# Fitting an antibody to the helices and loops of InvB

The surface of InvB covered by this antibody Fv comes from several stretches of the chain. An early helix ends in a loop with greasy side chains and exposed backbone. Beside it lie a short strand, another loop and a late helix rich in glutamate. InvB belongs to a bacterial type III secretion system.

Target sequence: MHYNIAERLRKTLSNMGYPVESSQFDAHSTIEISFTNIPSLYFSVIDDRLWLWSALDWMDSSTFTSWGAELWEELQAALCWVVTGQPVLGQGSEGYELKALVDDHCFDEESRLEELLEGFYVLCVRLSDRFSQSR

Starting antibody: VH: QVQLQQPGAELVKPGASVKLSCKASGYTSVLYSMNWVKQRPGQGLEWIGNIFSGFGVTNYNERFKSKATLTVDTSSSTAYMQLSSLTSDDSAVYYCARRDISYGTLVYWGQGTLVTVSA VL: EIVMTQAAPSVPVTPGESVSISCRSSKSATDSDGYTYLYWFLQRPGQSPQLLIYRASNRLSGVPDRFSGSGSGTAFTLRISRVEAEDVGVYYCLQTEGAKFTFGAGTKLELK

Co-folded model of the target and the binder:
Amino acid sequence: MHYNIAERLRKTLSNMGYPVESSQFDAHSTIEISFTNIPSLYFSVIDDRLWLWSALDWMDSSTFTSWGAELWEELQAALCWVVTGQPVLGQGSEGYELKALVDDHCFDEESRLEELLEGFYVLCVRLSDRFSQSR
Amino acid sequence: QVQLQQPGAELVKPGASVKLSCKASGYTSVLYSMNWVKQRPGQGLEWIGNIFSGFGVTNYNERFKSKATLTVDTSSSTAYMQLSSLTSDDSAVYYCARRDISYGTLVYWGQGTLVTVSA
Amino acid sequence: EIVMTQAAPSVPVTPGESVSISCRSSKSATDSDGYTYLYWFLQRPGQSPQLLIYRASNRLSGVPDRFSGSGSGTAFTLRISRVEAEDVGVYYCLQTEGAKFTFGAGTKLELK
């Protein structure tokens, strides 16, 4: 189970052109995907479950108190291949995190992970554009 | 839906460089990849490389690594390929093409730019 | 490095006949994920290439059912039954590996 998920993830990222080393894909690894314009996205396996998440390091409590309703509005957008159909914004050990539990069927077709990544990326860009500079 | 626009022709001298453009429209997001393909007159297709705008990552066919340089301008949705140190072997049609996620291959193609290298 | 071989540079055909176009790869197109990353394109004179068959055997929407793809591993065939005049052009196989693409040299379909 764990081994197949990591192998599938490595293959899909490789097909998207992201250069990853085979050692990054064991079941205990967190994979970082760097972008030019948003905080990194991460894939982590925790208790045999795959999570996609981002540390929104530009966000603090003032962002939430100033823009809570607008943040709520943005988070209502549907996100494919996520168990809850939407990501969760919460506070982790290192600050605010946007995170999504990946649906088990995300790996049934190669296109599904790409659809998930595009949706998550678009949301991260929108949150950054709308809230990171106007605090 | 997705449309790729390329200039029709470029006439250049040997030893010079040329920068080809490919403008995309019909996209709803900025995360995309652009591929480039060479076709000499009466010859087959050769994949040159691609660039992923969000990642900032390029992949090149080894045969073109010293010839082609790929860049993107995300604000204008335009991809570029610069060809350096032009010779007559570089005279060809150059296509841009976009990978479709569902099919996994090059579904959307520009009309191509004819590059003619002539003294 | 992947090398794609289309042994026949051209194939003459009479309208109404059936033809097969072959493609061989130096490296298996069938990956450990169970997918076969092999594609067929048609380029008509003066036009950009167009996709016909994806993942070895699946027709793109709008492609007539007289086109069929088959094969696995390193050997692939595009079959065209009841060839029509509009089928004239150059047929390319394409293999993908990760983000990299390799075309075959092409097979020209010509009417007799």

Every structure here is computed, and each effect on binding comes from a calculation rather than an experiment. Binder residues carry H: or L: for the heavy or light chain, numbered sequentially along each chain rather than by an antibody convention. Residues without a prefix belong to InvB.

At the start, CDR-H2 covers the Met16 loop and Phe35, CDR-H1 and CDR-H3 face the late helix around Glu114 and Tyr121, and CDR-L1 meets Lys11 and Glu110. Each round modifies the parent, meaning the best design so far, and is judged against it.

## The rim and the charged contacts

Round 1 makes H:V107A/L:G98D. H:Val107 has no lasting contact with InvB, and L:Gly98 only grazes Ser14 and Asn15. For this pair, the model expects binding to rise. H:Ala107 is still out of contact and L:Asp98 grazes the same residues, so the contacts leave the gain unexplained. Both substitutions pass into the parent.

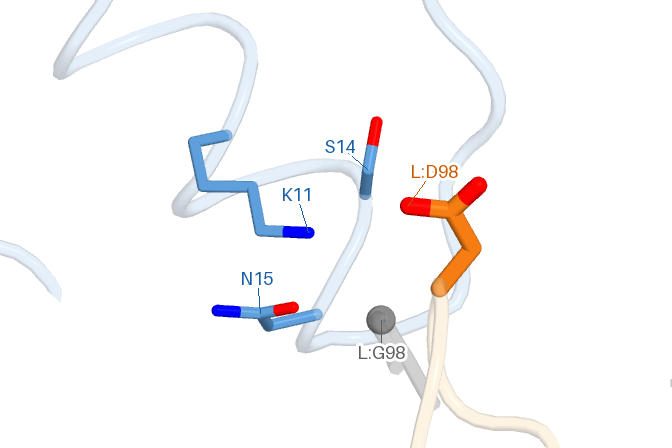
L:G98D near Lys11, Ser14 and Asn15, with the old side chain gray, the new one orange and target residues blue. In every panel, a dashed line is a polar contact in that particular model; a bond that most other predictions lack is treated as absent in the text.

Round 2 tries H:G54H/L:Y35F. H:Gly54 brushes Phe35, Thr36, Asn37 and Tyr121, while L:Tyr35 rests on Glu110. The binder bearing both is predicted to perform like the parent, which stays. The histidine settles against Phe35 and Tyr121, and the phenylalanine spreads over Asp108, Glu109 and Glu110. H:Arg99 gains a salt bridge to Glu110, but L:Ser32 loses its hydrogen bond to Glu7. The gains may be too small to outweigh their costs.

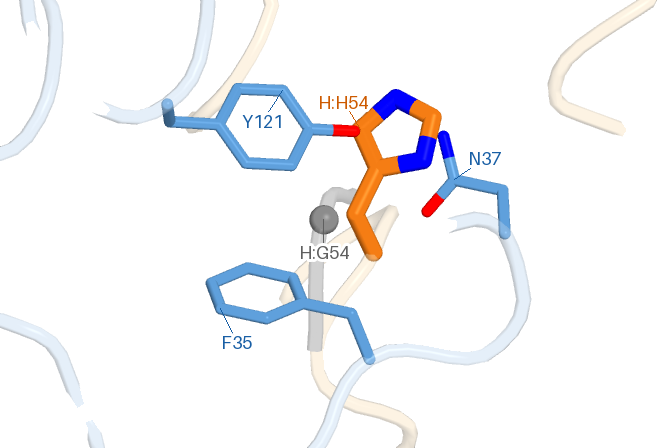
H:G54H with target residues Phe35, Asn37 and Tyr121.

Round 3 is L:D31Y, replacing an aspartate that lies against Lys11 and forms a salt bridge with it. The modelled association seems to hold, and the parent is unchanged. Tyrosine keeps the packing without the charge, and L:Tyr37 gains a hydrogen bond to Glu110. A ring against lysine's long carbon chain can apparently stand in for the ion pair.

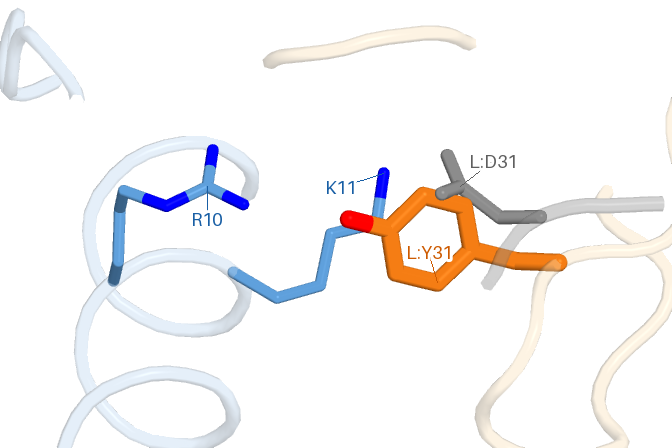
L:D31Y beside target residues Arg10 and Lys11.

Round 4 combines H:R99K/L:D33G. H:Arg99 forms a salt bridge with Glu114, and L:Asp33 leans on Lys11. With these in place, InvB is predicted to be engaged far worse than by the parent, and both are dropped. No reliable pose emerges to inspect. Lysine keeps the charge but may lack arginine's reach and forked hydrogen bonding, while glycine could loosen CDR-L1. Either might be responsible.

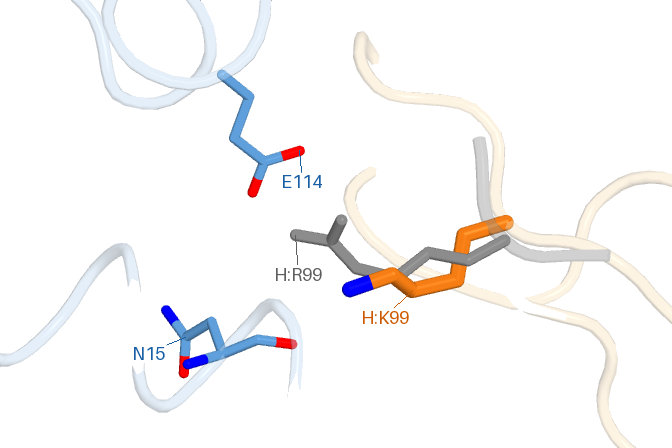
H:R99K laid onto the parent's pose, with target residues Asn15 and Glu114.

Round 5 brings H:V30T/H:G54D/L:D31I. H:Val30 sits on Tyr121 and makes a backbone hydrogen bond to Glu118, H:Gly54 skims the Phe35 loop and Tyr121, and L:Asp31 pairs with Lys11. The model expects binding to fall sharply, so the parent stands. Again the placement is uncertain. Putting polar groups near aromatic surface could be costly. Losing the Lys11 salt bridge seems an incomplete explanation, since tyrosine managed without it.

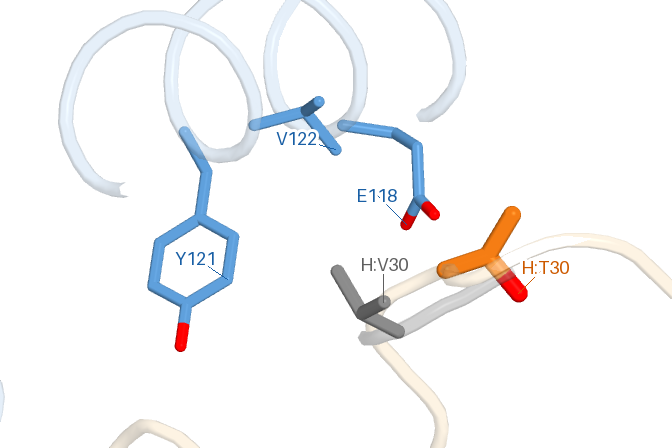
H:V30T laid onto the parent's pose, with target residues Glu118, Tyr121 and Val122.

## Around the Met16 loop

Round 6 tests L:D31E/L:A99Y. L:Asp31 is the partner of Lys11, and L:Ala99 shares a backbone-to-backbone hydrogen bond with Ser14. This binder is predicted to underperform the parent and is set aside. Glutamate preserves the salt bridge, but L:Tyr99 lies on Gly17 without the Ser14 bond, and the link from L:Ser32 to Glu7 goes too. The ring may keep the backbones apart, though its effect is not isolated.

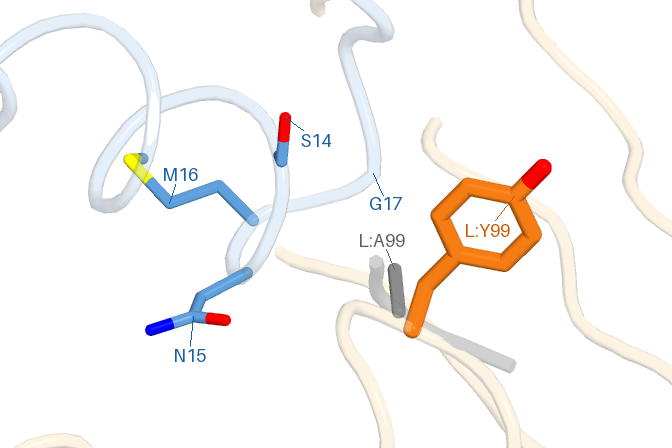
L:A99Y with target residues Ser14, Asn15, Met16 and Gly17.

Round 7 makes H:F52L, changing a ring that rests on Met16. The predicted association improves greatly. Leucine fits against Met16, Gly17 and Tyr18. The backbone of H:Gly54 now hydrogen-bonds to Thr36, and H:Asn59 bonds to the backbone of Gly17, although L:Ser32 lets go of Glu7. A smaller, more flexible hydrophobic side chain probably lets the whole of CDR-H2 seat more closely, so one substitution helps its neighbors as well. This becomes the parent.

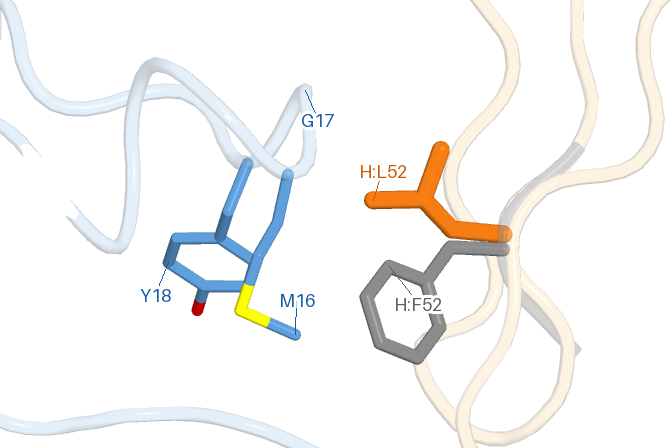
H:F52L with target residues Met16, Gly17 and Tyr18.

Round 8 pairs H:S33Y/H:G54V. H:Ser33 just reaches Met16, and H:Gly54 binds Thr36 through its backbone. With these in place, the model has InvB engaged worse than by the parent, and neither is kept. Valine retains the backbone-to-backbone bond and meets Phe35 and Tyr121, while the tyrosine only grazes Glu114. Meanwhile H:Leu31 leaves Phe35 and H:Leu52 leaves Tyr18. The added bulk at either position may disturb packing that already fits.

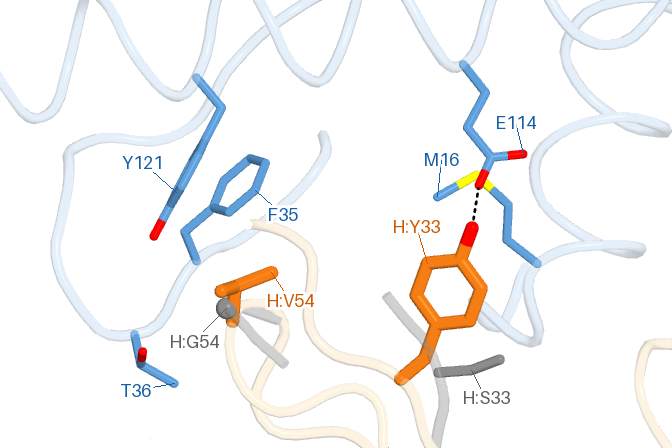
H:G54V and H:S33Y with target residues Met16, Phe35, Thr36, Glu114 and Tyr121.

Round 9 is L:D98Q, at an aspartate in glancing contact with Ser14. The model expects binding to hold, so the aspartate stays. Glutamine brushes Ser14 and Gly17, and elsewhere L:Asp33 comes close to the like-charged Glu110. A negative charge at L:98 appears unnecessary.

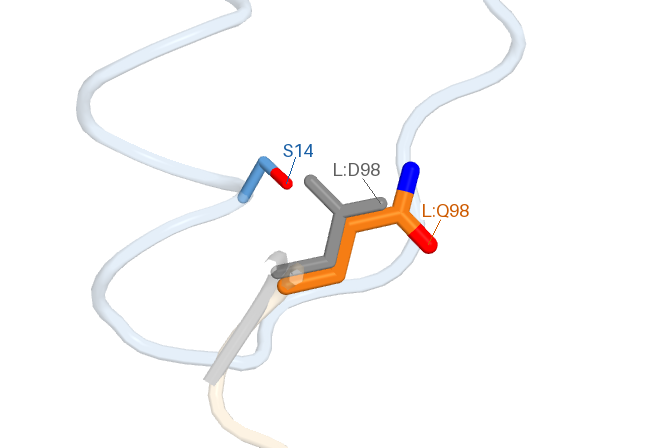
L:D98Q beside target residue Ser14.

Round 10 tries H:S33T/L:S32V. H:Ser33 has only slight contact with Met16, and L:Ser32 has no persistent partner in this parent. The variant is predicted to perform like the parent and is not adopted. Threonine hydrogen-bonds to the Met16 backbone, and valine stays clear of InvB. The new bond may merely replace one made with water.

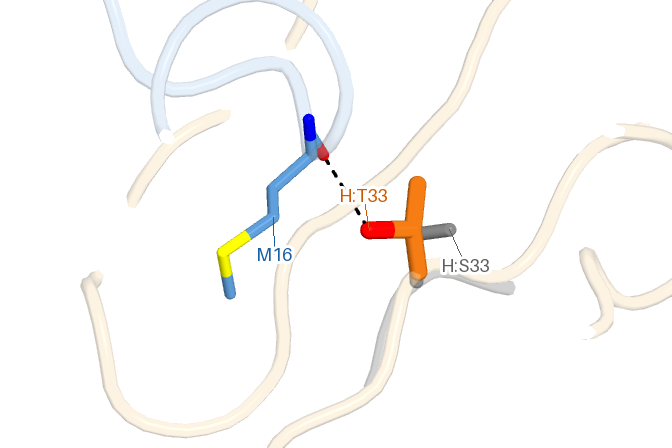
H:S33T beside target residue Met16.

## The late helix and the light-chain edge

Round 11 combines H:G54H/H:I101W/L:A99G. H:Gly54 holds Thr36 by its backbone, H:Ile101 lies on Ser111 and Glu114, and L:Ala99 skims the stretch from Ser14 to Gly17. The modelled association seems to improve, and all three enter the parent.

Histidine keeps the Thr36 bonds while packing against Tyr121 and hydrogen-bonding to it. Tryptophan extends along Ser111, Glu114, Glu115 and Glu118, with a hydrogen bond to Glu114. Its broad ring and NH group plausibly suit glutamates, which offer both carbon stems and acceptor tips. L:Gly99 restores the backbone bond to Ser14. No substitution can claim the gain alone, and the same histidine was part of an even result in round 2.

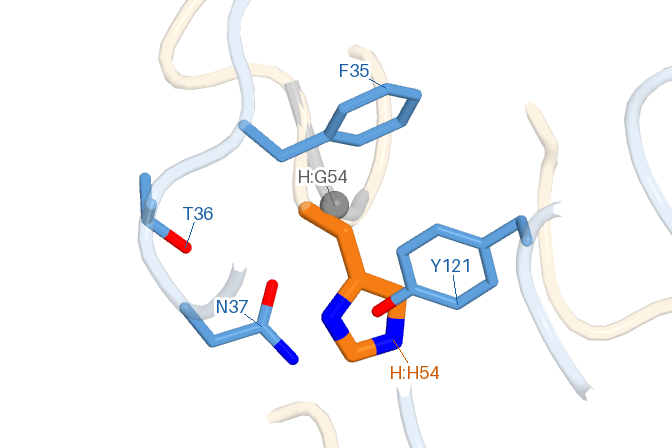
H:G54H with target residues Phe35, Thr36, Asn37 and Tyr121.

Round 12 makes L:D98E, lengthening an aspartate that now hydrogen-bonds to Ser14. With it in place, InvB is predicted to be engaged as well as by the parent, which is retained. Glutamate gives up the bond and only brushes Ser14, Asn15 and Gly17, while H:Val30 loses packing on Glu118 and Val122. This side-chain bond to Ser14 seems to be worth little.

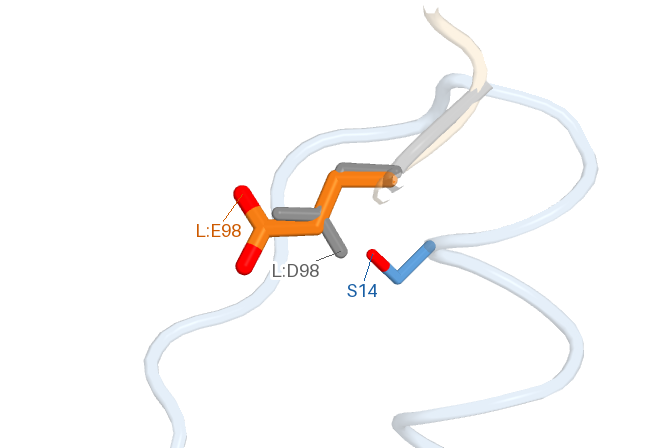
L:D98E beside target residue Ser14.

Round 13 tests L:Y37R/L:D98N. L:Tyr37 lies on Lys11 and Asn15 and hydrogen-bonds to the latter, while L:Asp98 bonds to Ser14. The model expects binding to hold, and the parent carries on. Arginine forms a salt bridge with Glu110, and the backbone of L:Asn98 bonds to Asn15. Elsewhere H:Val30 loses Val122 and H:Phe55 loses Met16. The exchange of contacts looks roughly even.

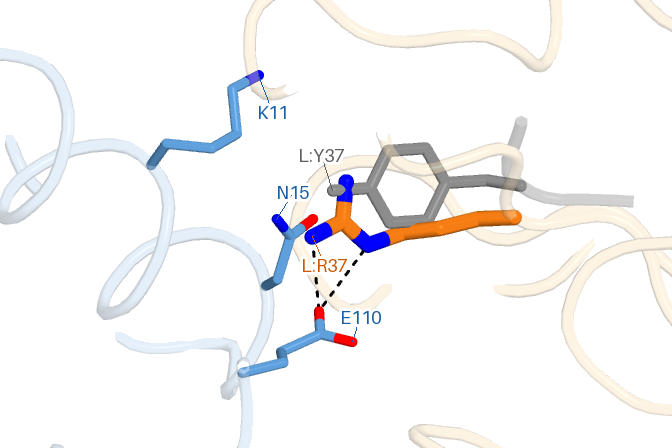
L:Y37R with target residues Lys11, Asn15 and Glu110.

## The hydrophobic patch and its flanks

Round 14 brings H:L52N/H:F55R. H:Leu52 rests on Gly17 and Tyr18, and H:Phe55 nestles among Met16, Tyr18, Ile33 and Phe35. The binder bearing both is predicted to fall far short of the parent and is discarded. Asparagine bonds to the Gly17 backbone but gives up leucine's packing. Arginine covers Tyr18, Ile33 and Phe35 without reaching Met16, and CDR-H1 loses contacts with Glu118 and Val122. Burying polar and charged groups in this greasy patch probably costs more than a hydrogen bond repays.

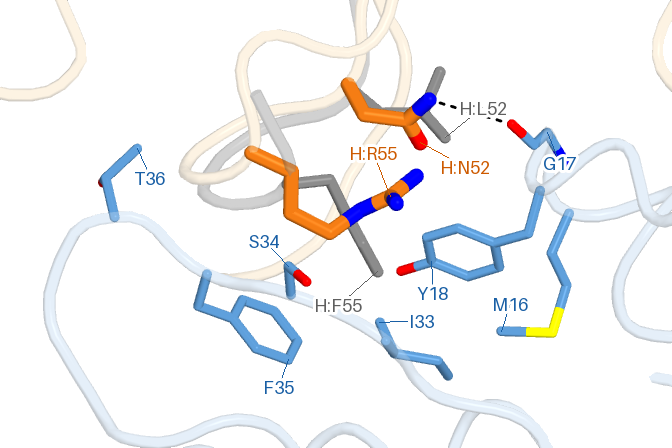
H:F55R and H:L52N with target residues Met16, Gly17, Tyr18, Ile33, Ser34, Phe35 and Thr36.

Round 15 makes H:V30P/L:R55Q/L:G99Y. H:Val30 lies on Glu118, Tyr121 and Val122, with a backbone bond to Glu118. L:Arg55 forms a salt bridge with Glu110, and L:Gly99 bonds to the Ser14 backbone. The predicted association deteriorates badly, and the parent stays.

The pose shifts. Proline, which has no backbone NH to donate, only grazes Glu118, and H:Leu31 loses much of its grip. Glutamine makes no lasting contact, and tyrosine again trades the Ser14 bond for packing on Gly17. Several anchors go together, so the blame cannot be divided.

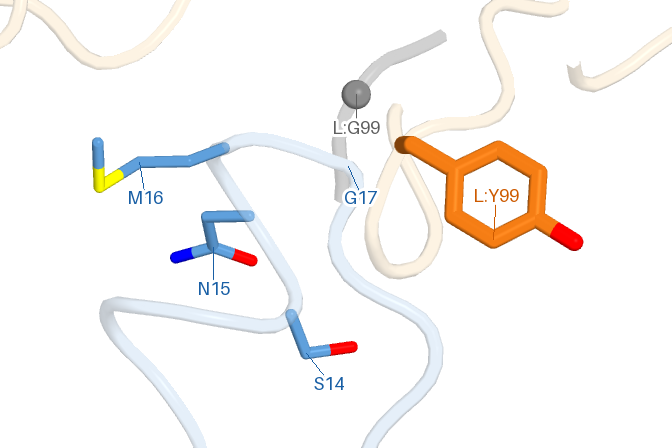
L:G99Y with target residues Ser14, Asn15, Met16 and Gly17.

Round 16 tries H:R99S/H:W101F/L:Y35V. H:Arg99 and H:Trp101 both hold Glu114, the tryptophan also covering neighboring helix residues, and L:Tyr35 rests on Glu110. With these in place, InvB is predicted to be engaged worse than by the parent, and none is kept. Serine just reaches Met16, valine loses contact, and phenylalanine moves toward Thr12, Met16, Glu114 and Leu117. Glu114 loses its salt bridge and its bond to tryptophan, and now has H:Asp100 close by. That uncompensated charge is a likely contributor.

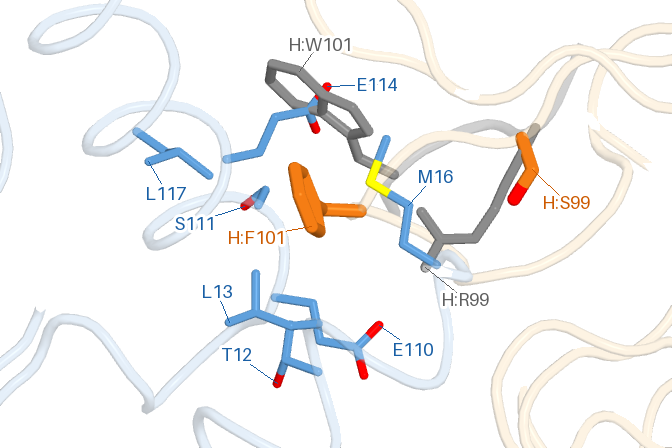
H:W101F and H:R99S with target residues Thr12, Leu13, Met16, Glu110, Ser111, Glu114 and Leu117.

## What InvB wants from a binder

The best design is the one from round 11, carrying H:F52L/H:G54H/H:I101W/H:V107A/L:G98D/L:A99G. It has a confidently modelled interface and is predicted to bind far better than the starting antibody.

Its sequence: VH: QVQLQQPGAELVKPGASVKLSCKASGYTSVLYSMNWVKQRPGQGLEWIGNILSHFGVTNYNERFKSKATLTVDTSSSTAYMQLSSLTSDDSAVYYCARRDWSYGTLAYWGQGTLVTVSA VL: EIVMTQAAPSVPVTPGESVSISCRSSKSATDSDGYTYLYWFLQRPGQSPQLLIYRASNRLSGVPDRFSGSGSGTAFTLRISRVEAEDVGVYYCLQTEDGKFTFGAGTKLELK

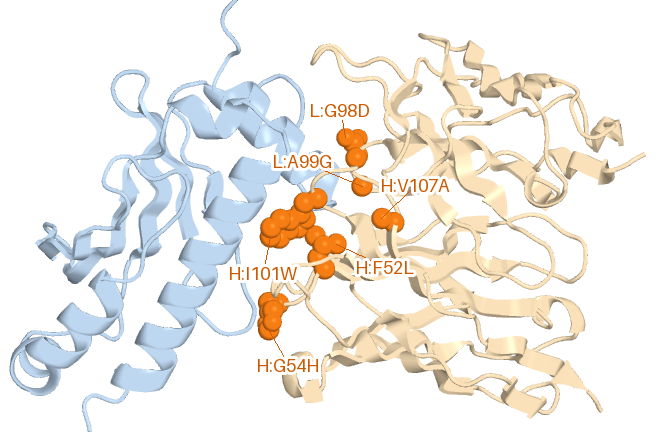
The whole final complex, with InvB pale blue, the binder pale orange and side chains that differ from the start as orange spheres.

The predictions favor hydrophobic side chains over the patch formed by Met16, Tyr18, Ile33 and Phe35. Leucine at H:52 is the one gain traced to a single substitution, and it works alongside H:Phe55 and backbone bonds to Gly17 and Thr36.

Along the late helix, they favor H:Val30 and H:Leu31 against Glu118 and Tyr121, with histidine at H:54 also meeting Tyr121. The acidic stretch suits H:Arg99 and H:Trp101 at Glu114 and L:Arg55 at Glu110. At L:99, a small residue leaves the backbone free to reach Ser14. These preferences rest on combined substitutions and are less certain.

The light-chain rim is more forgiving in the models. L:31 accepts aspartate or tyrosine against Lys11, and L:98 takes several polar side chains. The predictions argue against polar replacements in the hydrophobic patch, tyrosine at L:99, and combinations that remove H:Arg99 or disrupt the hold of CDR-H1 on the helix.